Engineer: A tyrosine stands out on one helix of our target, a dinitrogenase iron-molybdenum cofactor biosynthesis domain-containing protein from Bacteroidales.

The target sequence is: MTTFMKKIIAILTQKGALSKGVQENTTVNLFELEDESVKGVESLKLESTENNYFSLLMAIKKVSLVYADTINSDLKNILNKIGIKTKCKEDMPSDRFINQFIFD

The starting minibinder, 66 residues long, is: SEEEIIPVLVELLIKYAENLLKNRTDLSPKKKKKIRAIAEYLKNTKIDSKEEVKKIFEEVLKILSQ

This is the structural model for those sequences.
Amino acid sequence: MTTFMKKIIAILTQKGALSKGVQENTTVNLFELEDESVKGVESLKLESTENNYFSLLMAIKKVSLVYADTINSDLKNILNKIGIKTKCKEDMPSDRFINQFIFD
Amino acid sequence: SEEEIIPVLVELLIKYAENLLKNRTDLSPKKKKKIRAIAEYLKNTKIDSKEEVKKIFEEVLKILSQ
């Protein structure tokens, strides 16, 4: 039996596209991954758009990466401080994992 | 490390609770009293596990949904 690497990725969406920051209509899509295979998907509605709330929610859900169209620098700093990586759309060409879930 | 982030998570939870008390005008006095008690507990207790932070965060969310 090989040990599988498990991680949880949050992809933020609004109106069917990548979310611009954390907004009232933002949906958090949690992808449970094991060796690059999707094992589960959970969608969360946000009770707040405050950075403190969002960062705490991500930590509790054991998210390792947050992906969105844009993420403001204050939120990036908080997430990085608690060990959660961030990627924005402008980073997409170098992130082959995210690209497999986006069709254009 | 995980031990290093617990104080940061507690700080975030305190700030979230305080923002609720300051900015939410739709909280009943009973809900405000419970949230205020949680914020005081977080300030006066050394919390050293992520699981306890999670339970308290979920309790705040439960109070809001009632």

Analyst: That is the target's Tyr53. Every structure and binding effect we discuss is computed rather than measured. Each step makes substitutions in the baseline, the best binder so far, and only a predicted improvement carries forward.

Engineer: What happens with Leu12 to Val and Leu13 to Ile, in the binder's first helix?

Analyst: The pair is predicted to bind worse. Neither the start nor the variant has a reliable position on the target, so contacts cannot explain it.

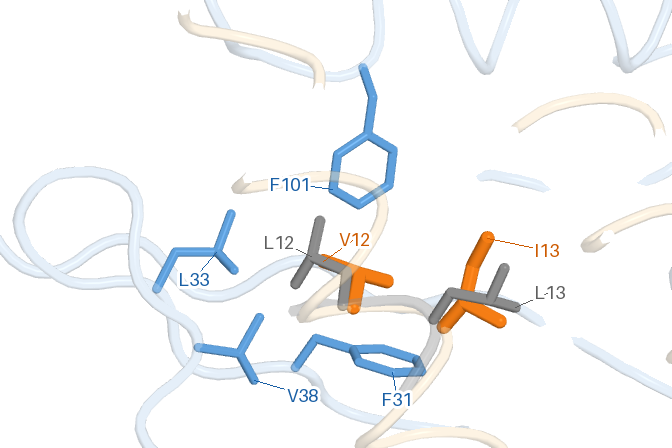
Leu12 to Val and Leu13 to Ile, with the old binder laid onto the new pose, old side chains in gray, new ones in orange, and target Phe31, Leu33, Val38 and Phe101 in blue. These views use one predicted model apiece and draw its polar contacts as dashes; the description keeps to bonds found in a majority of the models.

Engineer: And Ile5 to Trp in the first helix, with Lys54 to Trp in the third?

Analyst: Predicted binding is worse again. The binder's placement is uncertain before and after, leaving no dependable contacts to compare.

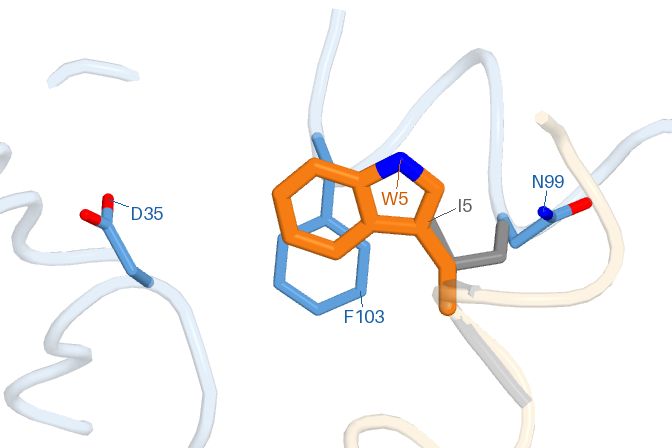
Ile5 to Trp near target Asp35, Asn99 and Phe103, with the old binder laid onto the new pose.

Engineer: What about Val8 to Thr and Asn19 to Ser, both in the first helix?

Analyst: This design is predicted to bind better and becomes the baseline. A credible pose emerges, with Thr8 against target Lys81 and Ile82, and Ser19 hydrogen bonding to target Glu50. Threonine keeps a methyl group for packing, and serine's hydroxyl suits a carboxylate, but neither substitution can be credited alone.

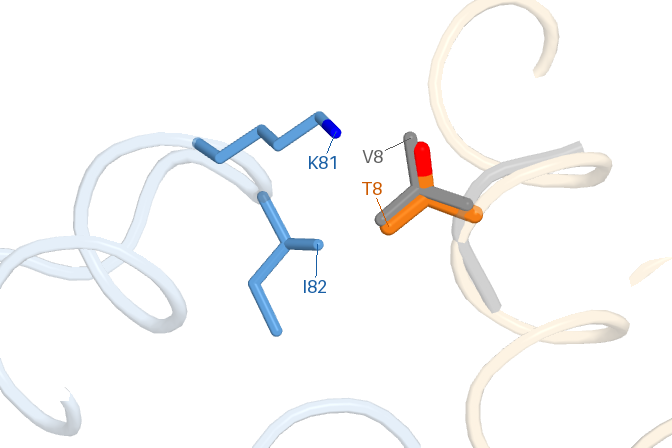
Val8 to Thr beside target Lys81 and Ile82.

Engineer: How does Phe57 to His fare, in the third helix?

Analyst: It is predicted to bind far worse. Phe57 nestles among target Tyr53, Leu56, Leu57 and Ile60, and with histidine the pose becomes uncertain. A smaller, more polar ring probably suits that hydrophobic patch poorly.

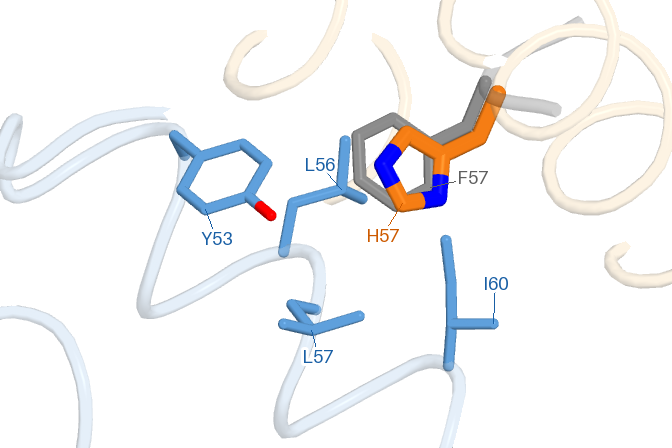
Phe57 to His with target Tyr53, Leu56, Leu57 and Ile60.

Engineer: And Tyr16 to Trp, in the first helix?

Analyst: Predicted binding is about the same, so the baseline keeps tyrosine. Either ring rests against target Tyr53, which suggests that this contact accepts both aromatics.

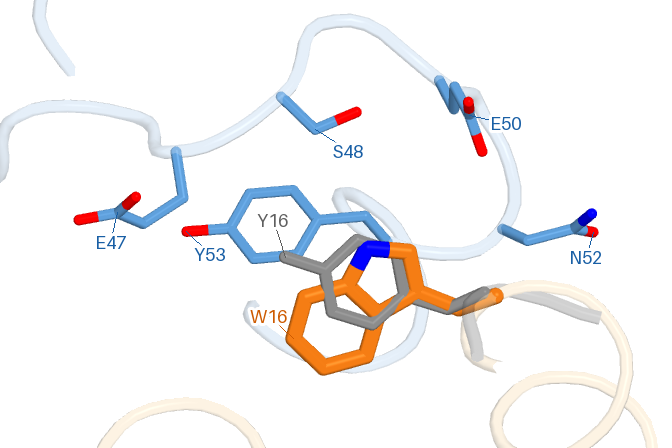
Tyr16 to Trp near target Glu50, Asn52 and Tyr53.

Engineer: What do Leu12 to Lys and Lys15 to Glu do on that helix?

Analyst: Together they are predicted to bind worse. Both original residues touch target Asn52, and Leu12 also reaches target Ile78, whereas the variant has no settled placement. A charge beside that isoleucine may be costly, though the charge reversal at binder position 15 could also matter.

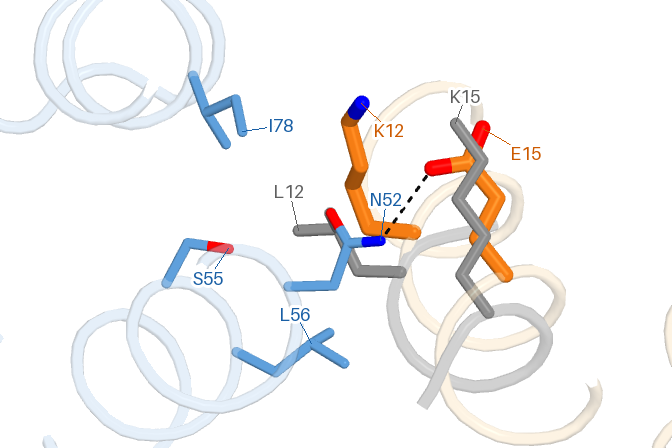
Leu12 to Lys and Lys15 to Glu with target Asn52, Ser55, Leu56 and Ile78.

Engineer: Suppose we take Leu9 to Pro with Leu12 to Gly?

Analyst: The prediction is far worse binding. Leu9 lies against target Leu56 and Ile82, and Leu12 against target Asn52 and Ile78; the variant cannot be placed reliably. Proline and glycine both remove hydrophobic bulk and tend to destabilize helices, so packing and fold may suffer together.

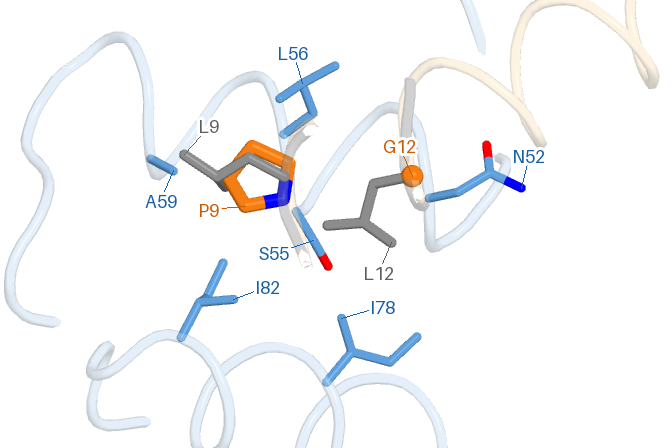
Leu9 to Pro and Leu12 to Gly, laid onto the earlier pose, near target Asn52, Leu56, Ile78 and Ile82.

Engineer: What about Tyr16 to Gln?

Analyst: Glutamine is predicted to bind worse. The tyrosine's contact with target Tyr53 gives way to an uncertain pose. Since tryptophan is tolerated, the missing aromatic ring is the likely cause.

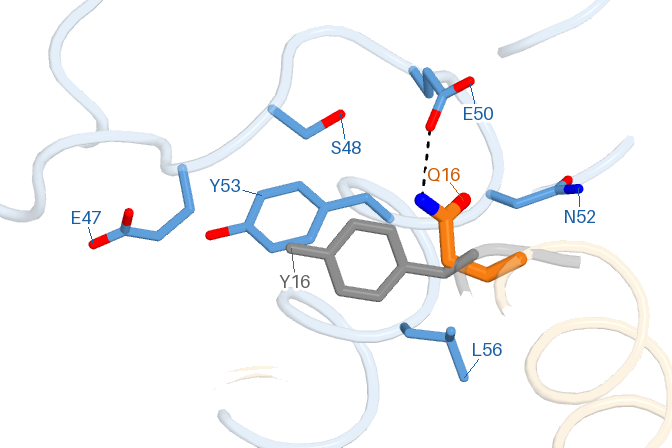
Tyr16 to Gln near target Glu50, Asn52, Tyr53 and Leu56.

Engineer: And Ile5 to Tyr?

Analyst: That variant is predicted to bind worse. Ile5 touches target Ile82, while tyrosine also reaches target Lys81 and Gly83, and binder Leu9 picks up target Ala59. However, binder Thr8 loses target Lys81, and binder Leu61 loses target Glu47. The larger ring may shift the binder, trading away contacts as it makes new ones.

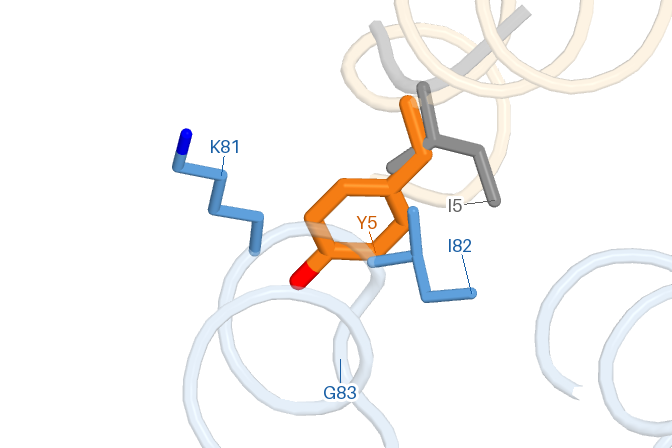
Ile5 to Tyr beside target Lys81, Ile82 and Gly83.

Engineer: How about Ile5 to Val with Phe57 to Tyr?

Analyst: Predicted binding is far worse. Ile5's contact with target Ile82 and Phe57's seat in the hydrophobic patch give way to an unreliable pose. Burying tyrosine's hydroxyl could be costly, but the shorter valine may contribute.

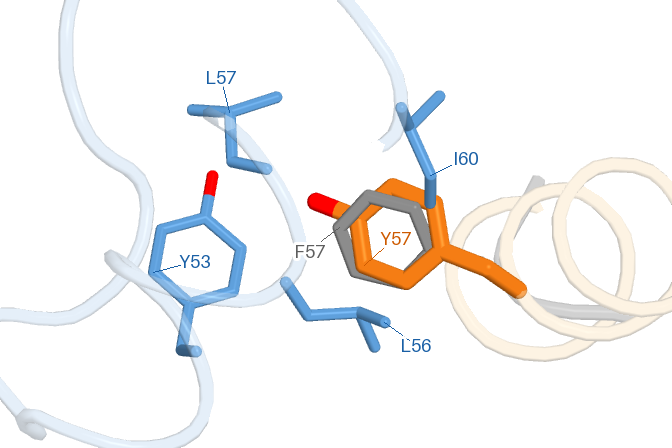
Phe57 to Tyr with target Tyr53, Leu56, Leu57 and Ile60.

Engineer: And Ile5 to Trp with Phe57 to Leu?

Analyst: This pair, too, is predicted to bind far worse. The same contacts are at stake, and no clear placement remains. Leucine is hydrophobic but lacks the flat ring, while tryptophan may crowd target Ile82; their effects cannot be separated.

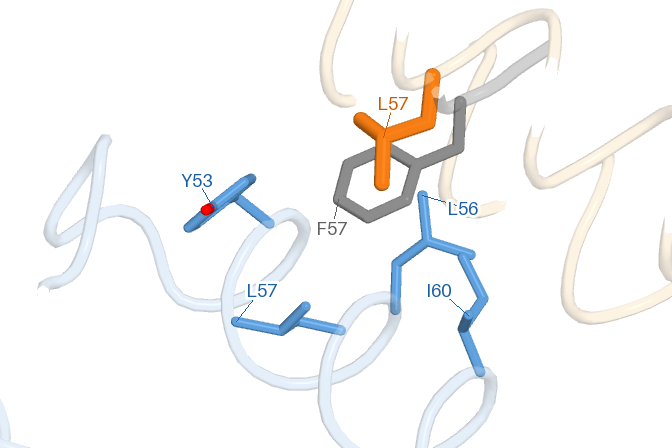
Phe57 to Leu with target Tyr53, Leu56, Leu57 and Ile60.

Engineer: What does Ala17 to Ser do, in the first helix?

Analyst: It is predicted to bind better, and Ser17 joins the baseline. The substitution adds a hydroxyl, but neither residue consistently touches the target, so the contacts leave the gain unexplained.

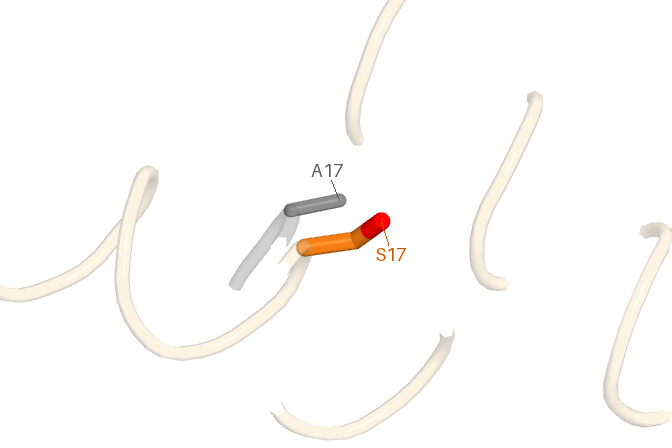
Ala17 to Ser, with no target residue close enough to be drawn.

Engineer: What about Tyr16 to Trp together with Pro29 to Lys, in the second helix?

Analyst: The combination is predicted to bind far better, and both carry forward. Trp16 meets target Tyr53 as tyrosine does, binder position 29 has no lasting target contact either way, and binder Thr8 loses target Lys81. None of that explains the gain. Replacing proline might steady the second helix, but tryptophan's neutral result comes from an earlier baseline, so the credit remains open.

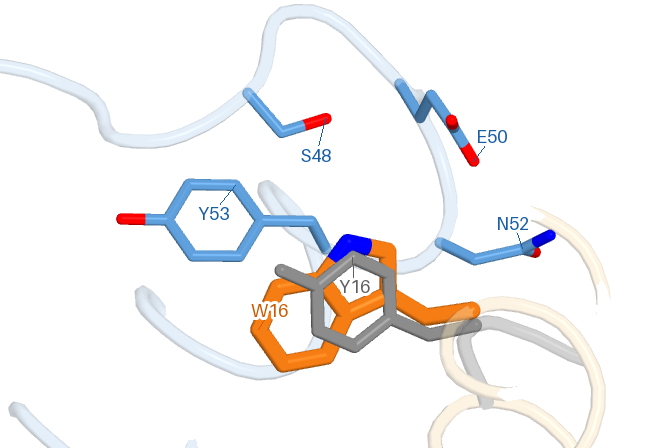
Tyr16 to Trp near target Ser48, Glu50, Asn52 and Tyr53.

Engineer: And Lys50 to Arg, in the third helix?

Analyst: Predicted binding is essentially unchanged, so lysine stays. Both hydrogen bond to the backbone of target Ala59, and either long, positively charged donor seems adequate.

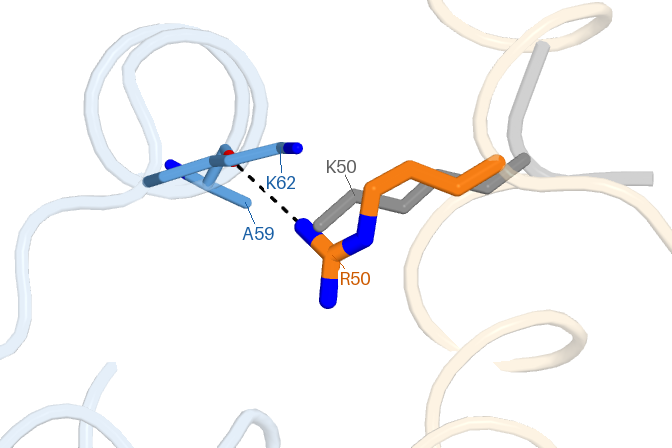
Lys50 to Arg beside target Ala59 and Lys62.

Engineer: How do Leu9 to Phe and Trp16 to Lys fare?

Analyst: They are predicted to bind far worse. In the baseline, Leu9 meets target Leu56 and Ile82, and Trp16 meets target Tyr53; the variant's position is unresolved. Losing the ring echoes the glutamine result, although phenylalanine may also be too bulky at binder position 9.

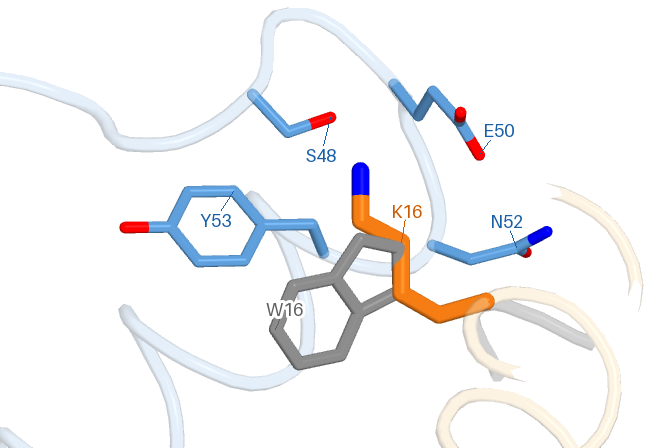
Trp16 to Lys, laid onto the earlier pose, near target Ser48, Glu50, Asn52 and Tyr53.

Engineer: What about Leu12 to Val with Lys15 to Arg?

Analyst: Far worse binding is predicted. Valine keeps target Asn52 but trades target Ile78 for Leu56, and arginine only grazes Asn52, where lysine sits against it. Binder Trp16 gains a hydrogen bond to target Glu50 and contacts with target Asn52 and Leu56, while binder Leu9 loses that leucine. These conservative substitutions seem to rearrange the interface unfavorably, though neither is isolated.

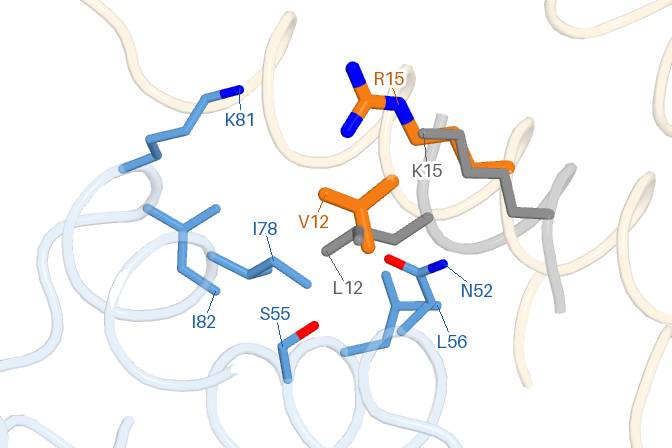
Leu12 to Val and Lys15 to Arg near target Asn52, Leu56 and Ile78.

Engineer: And Trp16 to Tyr, with Leu61 to Gln in the third helix?

Analyst: That design is predicted to bind far worse. Tyrosine keeps the contact with target Tyr53, but where Leu61 leans on target Glu47, glutamine only brushes Glu47 and Tyr53. Lost leucine packing is a plausible cause, though giving up tryptophan may matter too.

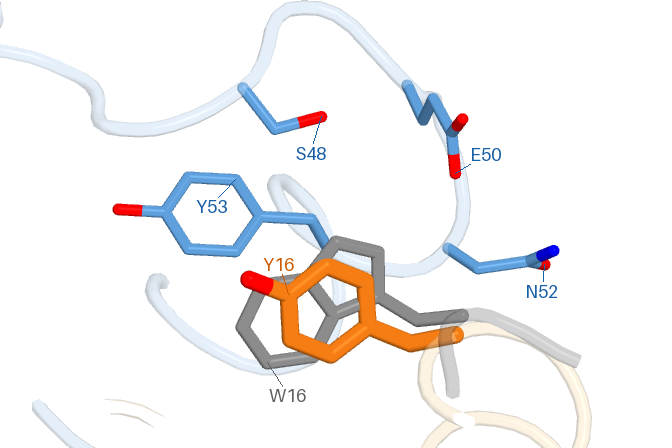
Trp16 to Tyr near target Ser48, Glu50, Asn52 and Tyr53.

Engineer: Which design is best overall?

Analyst: The one carrying Val8 to Thr, Tyr16 to Trp, Ala17 to Ser, Asn19 to Ser and Pro29 to Lys. It is predicted to bind far better than the start, with a confidently modelled interface.

Its sequence is: SEEEIIPTLVELLIKWSESLLKNRTDLSKKKKKKIRAIAEYLKNTKIDSKEEVKKIFEEVLKILSQ

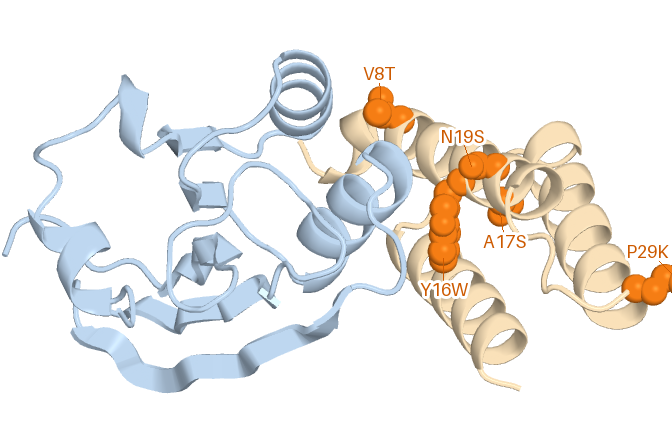
The whole final complex, with the target pale blue, the binder pale orange and side chains that differ from the start as orange spheres.

Engineer: So what does this target want from a binder?

Analyst: The predictions favor a largely hydrophobic face built from the first and third helices. The clearest preferences are phenylalanine at binder position 57, against target Tyr53, Leu56, Leu57 and Ile60, and an aromatic ring at binder position 16, against target Tyr53. Alongside them, binder Ile5, Thr8, Leu9, Leu12 and Leu13 cover target Leu56, Ile78 and Ile82 with modestly sized side chains.

At the rim, binder Ser19 hydrogen bonds to target Glu50, and lysine or arginine at binder position 50 to the backbone of target Ala59. Binder Lys15, Lys54 and Leu61 rest against target Asn52, Ile60 and Glu47, respectively. Positions outside the interface can count too, as binder Ser17 shows.

The predictions disfavor histidine at binder position 57, glutamine at 16 and tyrosine at 5. Less certainly, because those substitutions come in pairs, they argue against other replacements for Phe57, and against shortening, enlarging or adding polarity to the binder's interface leucines.